Reshaping a minibinder against an Actinomyces substrate-binding domain

The target is a substrate-binding domain-containing protein from Actinomyces, possibly just one domain of the full protein.

Target sequence: MTATHHLCDLGHERLAYVGVPSAGHPDPRLAGWRRVLAQRHLRASEPVAIGWSVETGLRSAAAVRASRATGVLCGNDDLAIGLVAGLAREGVEAPRDVSVVGVDDHPHAVGMVPALTTVCLDFAGVGEAAARLALGIEVGPVVEVPSQLVVRGSTAPPA

Starting binder, 63 residues in three helices: GPLTRRERREIYLTAIGFFVVYADYSDDEAFDMALHYLAKRHSNEEGIRRLIREALRFVKEHQ

A model of the two together, with the target as the first chain:
């Protein structure tokens, strides 16, 4: 999980996760996050909030603050956008006070203040591979999507 | 506005990717995940929804 490694490589030891719904199945982003933290001998808590929306991200700011996390992985960029705004309303600045990483590389991620560090996911590449294989499509447990970390301005070493 | 040929291809392939990656999710949840992702990148929500439905049909037919 490139986003989690990024936060750990910056020196963050208290991390929080703001997740997307998983319908009772293991969330692969959460599973990857837990795996990296275990490898680095860091505690992985339960997600502090679950949802899809900027509004969920906004409302999660209080829970993130209560967790005392210095780095937060959000399951998508909308959650990250909302979280940055919610923290700012409480006087907490990204990346100075809390680092925030999103997922999906939302078209507006570069235009945020700070510009959002996020992960670009190649879902179209997965779909193309599946279509090319036609008869050999494996539809089963979660498959890791090819990804690239896009480092911008929302992450920094912990204060 | 109308989706271009390039946009339709990208949306369709991306939606297949979501259904493959999130095969353990319900169809409605994977659909919503794909829609949330694609609606930020393209206009014409009805066109997007139609292509996601076509992608789901493709995946179901090739399971």
């Amino acid at each position: 999980m490139t986003a989690t490694h990024h936060l750990c490589d910056l020196g963050h030891e208290r991390l929080a996760y703001v997740g997307v719904p998983s319908a009772g199945h293991p969330d692969p982003r959460l599973a990857g996050w837990r795996r990296v933290l275990a490898q680095r001998h860091l505690r992985a808590s339960e997600p502090v909030a679950i949802g899809w929306s900027v509004e969920t991200g906004l409302r999660s700011a209080a829970a993130v603050r209560a967790s005392r996390a210095t780095g937060v992985l959000c399951g998508n960029d909308d959650l990250a956008i909302g979280l940055v705004a919610g923290l700012a309303r409480e006087g907490v600045e990204a990346p100075r006070d809390v680092s925030v990483v999103g997922v999906d590389d939302h078209p507006h991620a570069v235009g945020m203040v700070p510009a959002l560090t996020t992960v670009c996911l190649d879902f179209a590449g997965v779909g193309e591979a599946a279509a090319r294989l036609a008869l050999g499509i494996e539809v089963g447990p979660v498959v890791e999507v090819p990804s690239q970390l896009v480092v911008r301005g929302s992450t920094a070493p912990p204060a | 506005g109308p989706l271009t040929r390039r946009e339709r291809r990208e949306i369709y392939l991306t939606a297949i990717g979501f259904f493959v990656v999130y095969a353990d999710y319900s169809d409605d949840e994977a659909f919503d995940m794909a829609l949330h992702y694609l609606a930020k990148r393209h206009s014409n929500e009805e066109g997007i929804r139609r292509l996601i439905r076509e992608a789901l049909r493709f995946v179901k037919e090739h399971q």

The site combines a largely nonpolar helical face of the target, from Phe123 to Ala134, with Trp52, Asp78 and the loops around His25 and Asp104. Every structure and outcome here is a computational prediction, and nothing has been measured. Each step makes substitutions in the binder and is compared with the current lead, the best design so far.

We begin with Arg9Leu, in helix 1, where the arginine forms a salt bridge with target Glu128. The design ranks about the same and is not kept. Leucine finds no steady partner, so the bridge seems to contribute little.

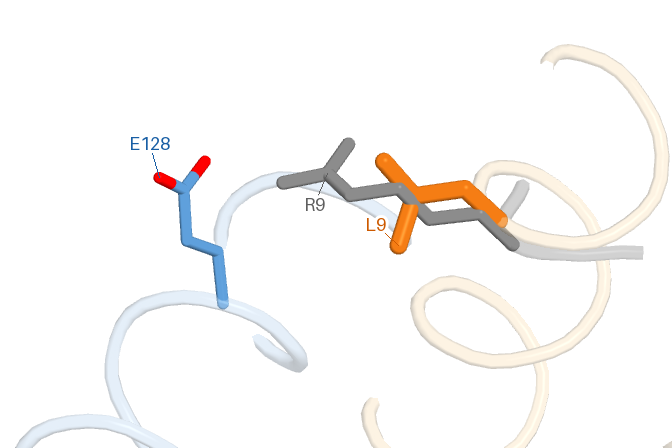
Arg9Leu beside target Glu128, with the old side chain gray, the new one orange and target residues blue. Here and below, any dashes link polar atoms that lie close in one sampled model; a bond that most other predictions lack is treated as absent in the text.

Next come Lys40Gln and Glu61Ala. The lysine, in helix 2, bridges to target Asp78 and rests against His106, while the glutamate in helix 3 has no steady contact. The modelled interaction gets stronger, and this becomes the current lead. Glutamine hydrogen-bonds to Asp78 and stays against His106, and the alanine remains free. A neutral polar group may suit this spot, but neither substitution is tested alone.

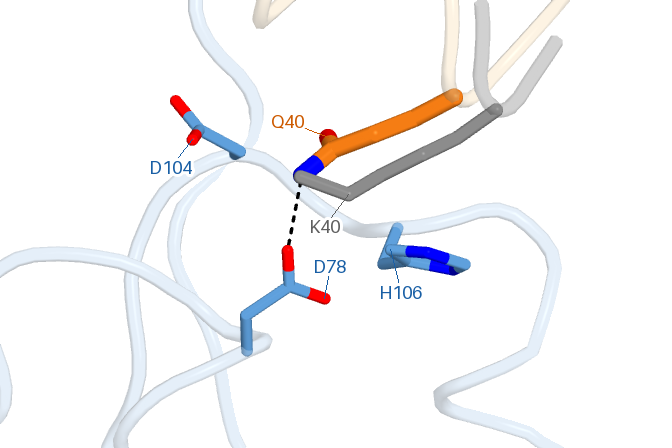
Lys40Gln with target Asp78, Asp104 and His106.

Tyr37Leu replaces a helix 2 ring lying against target Asp104 and Phe123. The design ranks lower. Leucine reaches the same residues, but probably fills the space less well than a broad aromatic ring.

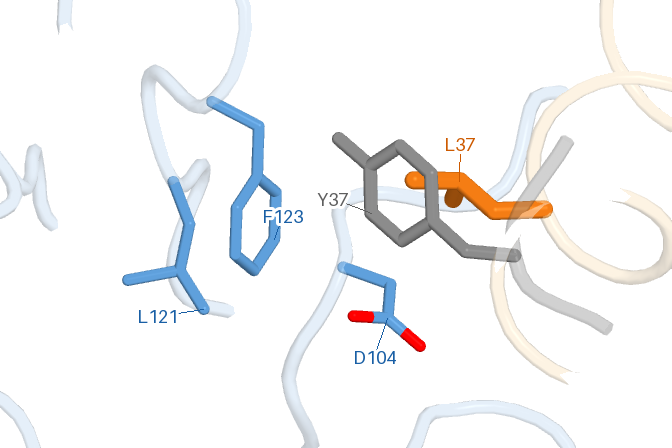
Tyr37Leu with target Asp104, Leu121 and Phe123.

Arg41His alters a helix 2 residue that hydrogen-bonds to the backbone of target Asp104 and leans on Pro107. The modelled interface deteriorates. Histidine keeps the proline contact but loses the hydrogen bond, presumably for lack of reach.

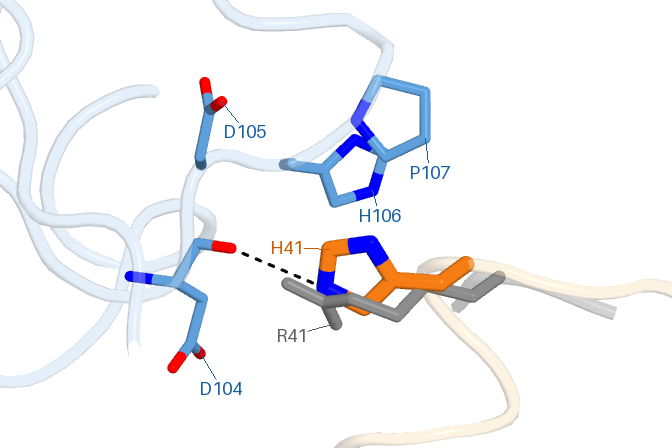
Arg41His with the target loop from Asp104 to Pro107.

His36Tyr and Gln40Glu come together in helix 2. The histidine only grazes target Trp52, Asn76 and Asp78, and the glutamine engages Asp78 and His106. The pair is inferior by the score. Tyrosine hydrogen-bonds to Asp78 and glutamate to His106, but the glutamate also brings negative charge close to Asp78. Repulsion is a plausible cause, though the tyrosine may share the blame.

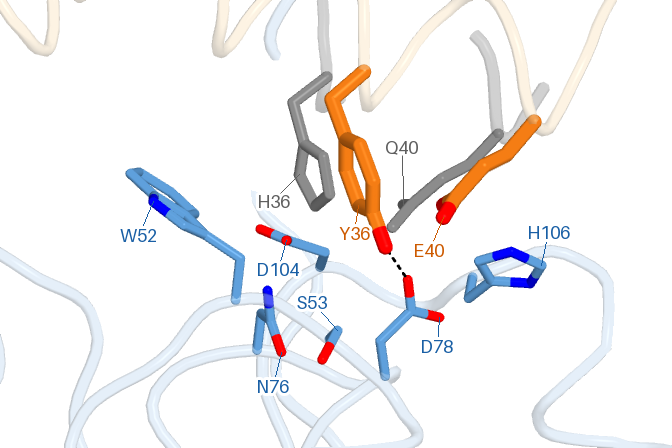
His36Tyr and Gln40Glu near target Trp52, Asp78 and His106.

His36Arg changes that same lightly engaged histidine on its own. This is predicted to be advantageous and gives a new current lead. Arginine settles against target Trp52. Its flat, positive end is well suited to an aromatic face, and nearby Asp78 may also favor the charge, although no salt bridge appears.

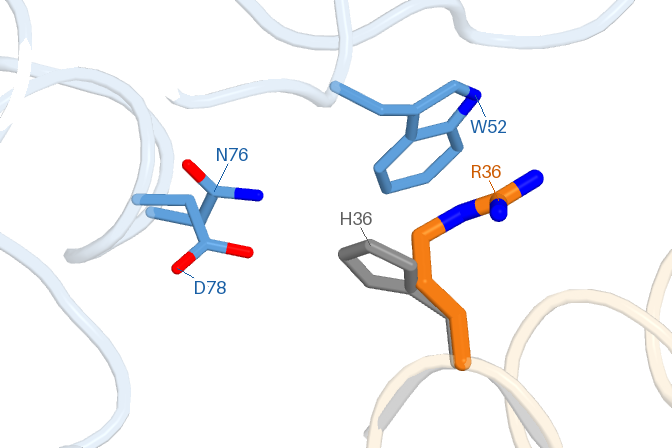
His36Arg with target Trp52, Asn76 and Asp78.

Arg36Trp then puts a bulky ring in place of the arginine on target Trp52. The modelled interaction gets much weaker. The new ring leaves Trp52 and merely brushes Asn76, Asp78 and Asp104, suggesting that bulk cannot stand in for a flexible, charged chain.

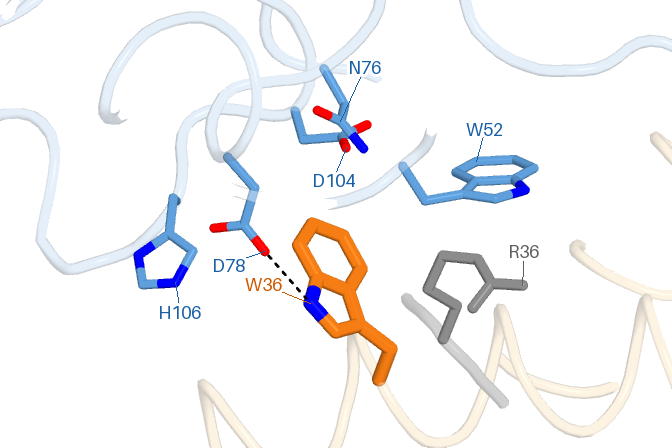
Arg36Trp among target Trp52, Asn76, Asp78 and Asp104.

Arg41Leu returns to the arginine by target Pro107, which in the current lead bonds to the backbone of Asp104 and Asp105. The design ranks far lower. Leucine still meets Pro107, but its side chain cannot donate hydrogen bonds, which likely explains the drop. Binder Val21 also loses target Val145.

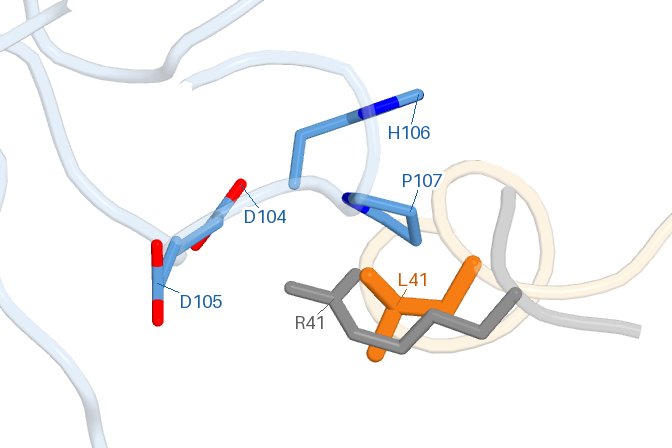
Arg41Leu with target Asp104, Asp105, His106 and Pro107.

Glu29Leu is paired with Gln63Ala. The helix 2 glutamate touches target Ala23 and hydrogen-bonds to His25, while the terminal glutamine skims Val139. The pair is predicted to be tolerated, with no clear gain, and is not kept. Leucine moves to target Ser22 and alanine has no steady partner. Binder Tyr22 picks up target Pro28 and Arg29, and binder Asp24 a backbone hydrogen bond to His25, perhaps offsetting the losses.

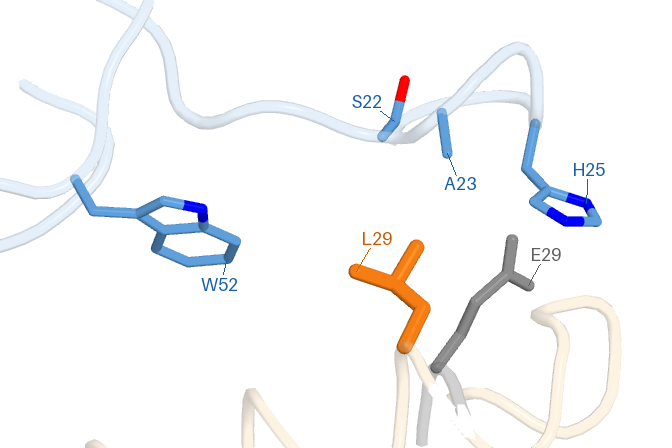
Glu29Leu with target Ser22, Ala23, His25 and Trp52.

Asp24Arg and Val59Met follow. The aspartate, in the loop after helix 1, lightly touches target His25 and Gly140, and the helix 3 valine has no steady contact. The modelled interaction gets weaker. Position 24 makes a backbone hydrogen bond to His25 and methionine finds no partner, so the contacts do not explain the result.

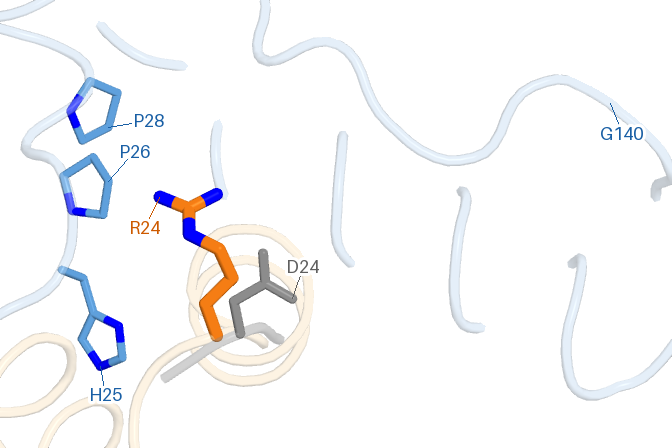
Asp24Arg with target His25, Pro26, Pro28 and Gly140.

Asp24Tyr and Tyr25Leu change the same aspartate and its loop neighbor, which rests on target His25. The design ranks lower. The new tyrosine meets target His25 and Pro28, with a backbone hydrogen bond to His25. Leucine keeps the histidine contact, but binder Glu29 loses its bond there. The smaller side chain at 25 could be responsible, as could losing the aspartate.

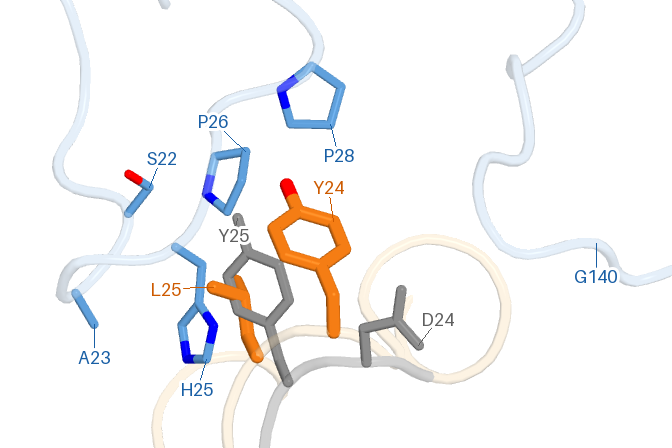
Asp24Tyr and Tyr25Leu near target Ser22, Ala23, His25 and Pro28.

Leu13Val and Arg41Pro affect the helix 1 leucine against target Ala124 and Glu128 and the arginine bonded to the Asp104 loop. The result is far inferior by the score. The binder cannot be placed with confidence, so new contacts cannot be read. Proline cannot make the arginine's hydrogen bonds and may distort helix 2, while the shorter valine may add to the harm.

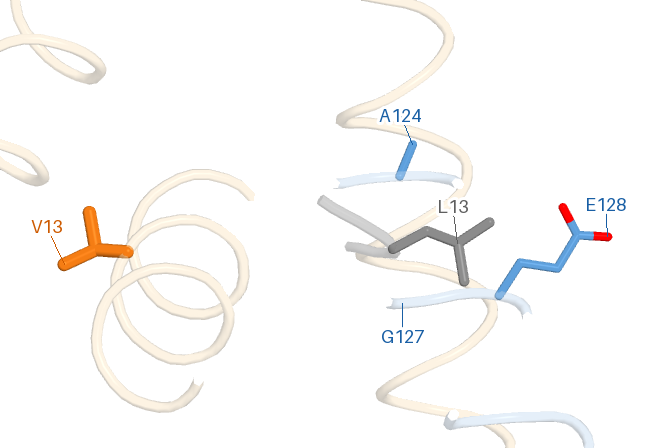
Leu13Val, laid onto the earlier design's pose, with target Ala124, Gly127 and Glu128.

Glu10Thr changes a helix 1 residue with no steady contact, and Tyr25Trp enlarges the loop ring on target His25. The modelled interface improves, and both pass into the current lead. Tryptophan spreads across target Ser22, Ala23 and His25, threonine grazes Ala124, and binder Tyr22 leaves Phe123. Wider coverage of the loop is the likelier explanation, though the substitutions are not separated.

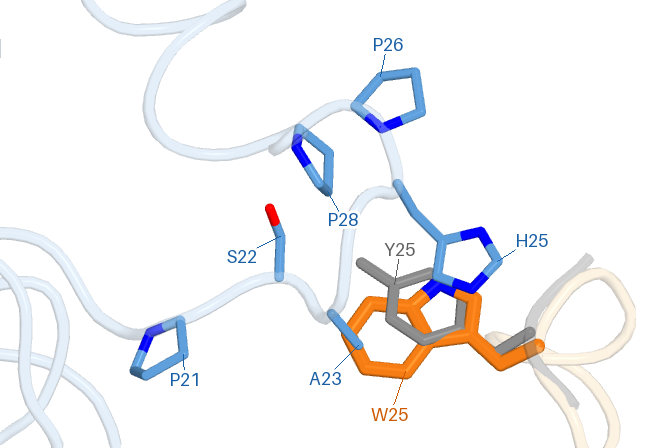
Tyr25Trp with target Pro21, Ser22, Ala23 and His25.

Arg36His restores the original residue beside target Trp52, and Arg50Glu reverses a helix 3 charge with no steady contact. The modelled interaction gets much weaker. Histidine does lie against Trp52, and glutamate has no partner. The direction agrees with the earlier preference for arginine at 36, but the charge reversal may contribute too.

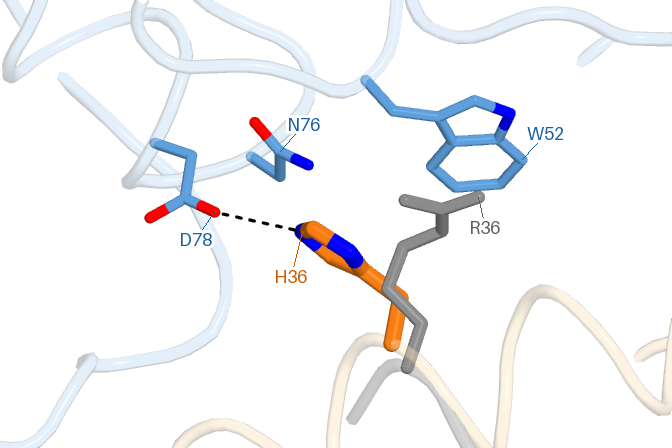
Arg36His with target Trp52, Asn76 and Asp78.

Ile16Met and Gly17Ala lie in helix 1, where isoleucine sits against target Gly127 and glycine just reaches Phe123, Val126 and Gly127. The pair is predicted to be severely damaging. Methionine shifts to target Ala130 and Ala131, and alanine presses on Phe123 and Val126. Although other contacts form, binder Val20 loses Val126 and Val21 loses Phe123, as if the substitutions displace closely fitted helices.

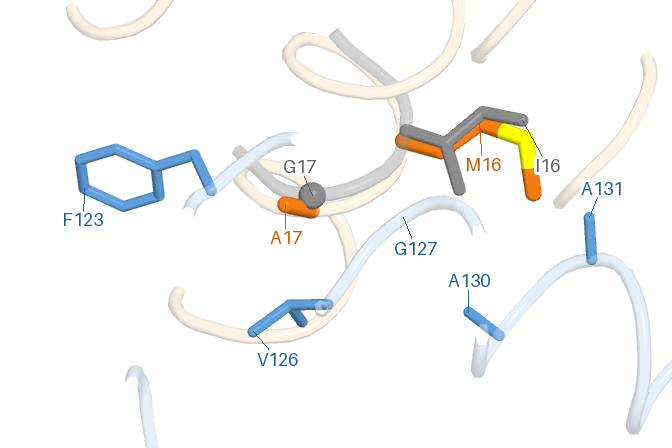
Ile16Met and Gly17Ala with target Phe123, Val126, Gly127, Ala130 and Ala131.

Glu29Ile and Arg41Ile replace the glutamate at target Ala23 and His25 and the arginine at the Asp104 loop. The design ranks far lower. Ile29 has no steady partner, Ile41 keeps only Pro107, and binder Trp25 slips off target Ser22 and His25. Losing the arginine's hydrogen bonds is again a likely cause, though not isolated here.

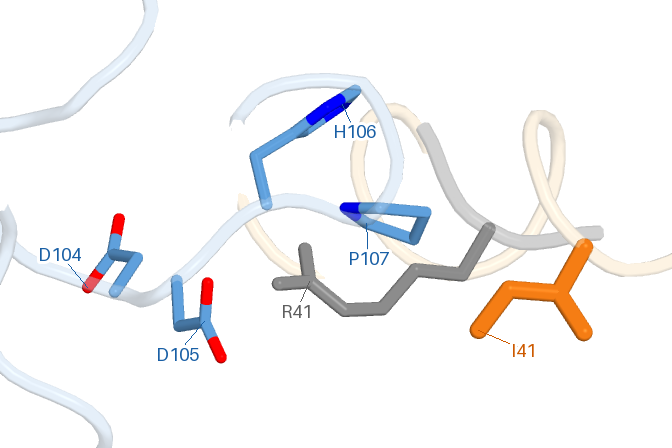
Arg41Ile with the target loop from Asp104 to Pro107.

Thr14Phe enlarges a helix 1 residue in light contact with target Phe123 and Ala124, while Arg36Tyr replaces the arginine on Trp52. The modelled interface deteriorates sharply. Phenylalanine meets Phe123, and tyrosine lies on Trp52, hydrogen-bonding to its backbone and to Asn76. However, binder Tyr37 loses Phe123 and Gln40 loses its bond to Asp78, so the new rings may be crowding out useful contacts.

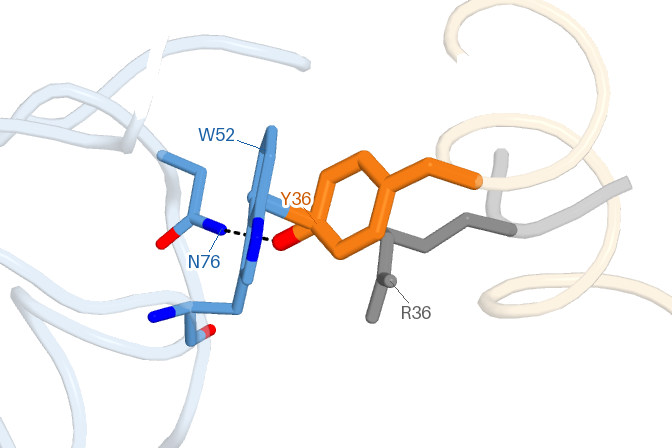
Arg36Tyr with target Trp52 and Asn76.

Phe18Tyr adds a hydroxyl to the helix 1 ring against target Phe123, and Trp25His shrinks the ring covering Ser22, Ala23 and His25. The modelled interaction gets much weaker. Tyrosine stays on Phe123, where binder Tyr22 arrives and Tyr37 departs, and the new histidine reaches only target His25. Reduced loop coverage and a disturbed aromatic cluster could both matter.

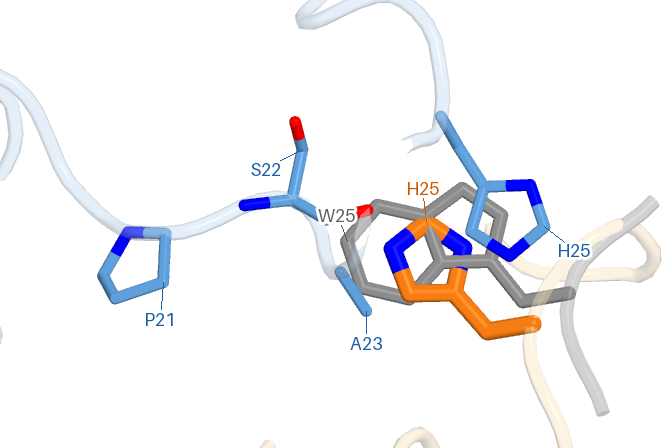
Trp25His with target Pro21, Ser22, Ala23 and His25.

The best design overall carries Glu10Thr, Tyr25Trp, His36Arg, Lys40Gln and Glu61Ala. It ranks far higher than the start, and its predicted interface is confident.

Final sequence: GPLTRRERRTIYLTAIGFFVVYADWSDDEAFDMALRYLAQRHSNEEGIRRLIREALRFVKAHQ

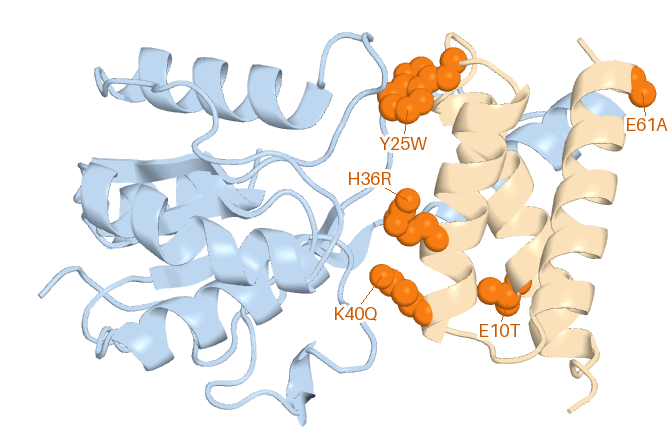
The final complex, with the target pale blue, the binder pale orange and side chains that differ from the start as orange spheres.

For this target, the predictions most clearly favor three residues in binder helix 2: Arg41 donating hydrogen bonds to the Asp104 and Asp105 backbone, Arg36 against Trp52, and aromatic Tyr37 against Asp104 and Phe123. With less certainty, since these come from paired substitutions, they favor neutral, polar Gln40 beside Asp78 and a large ring at 25 over the Ser22 to His25 loop. The target's helical face is covered by binder Leu13, Ile16, Phe18, Val20, Val21, Phe58 and His62, and appears to suit a close, mostly nonpolar fit with glycine at 17. The salt bridge from position 9 seems dispensable. The predictions argue against shorter or nonpolar residues at 41 and rings at 36, and more tentatively against negative charge at 40 and added bulk in helix 1.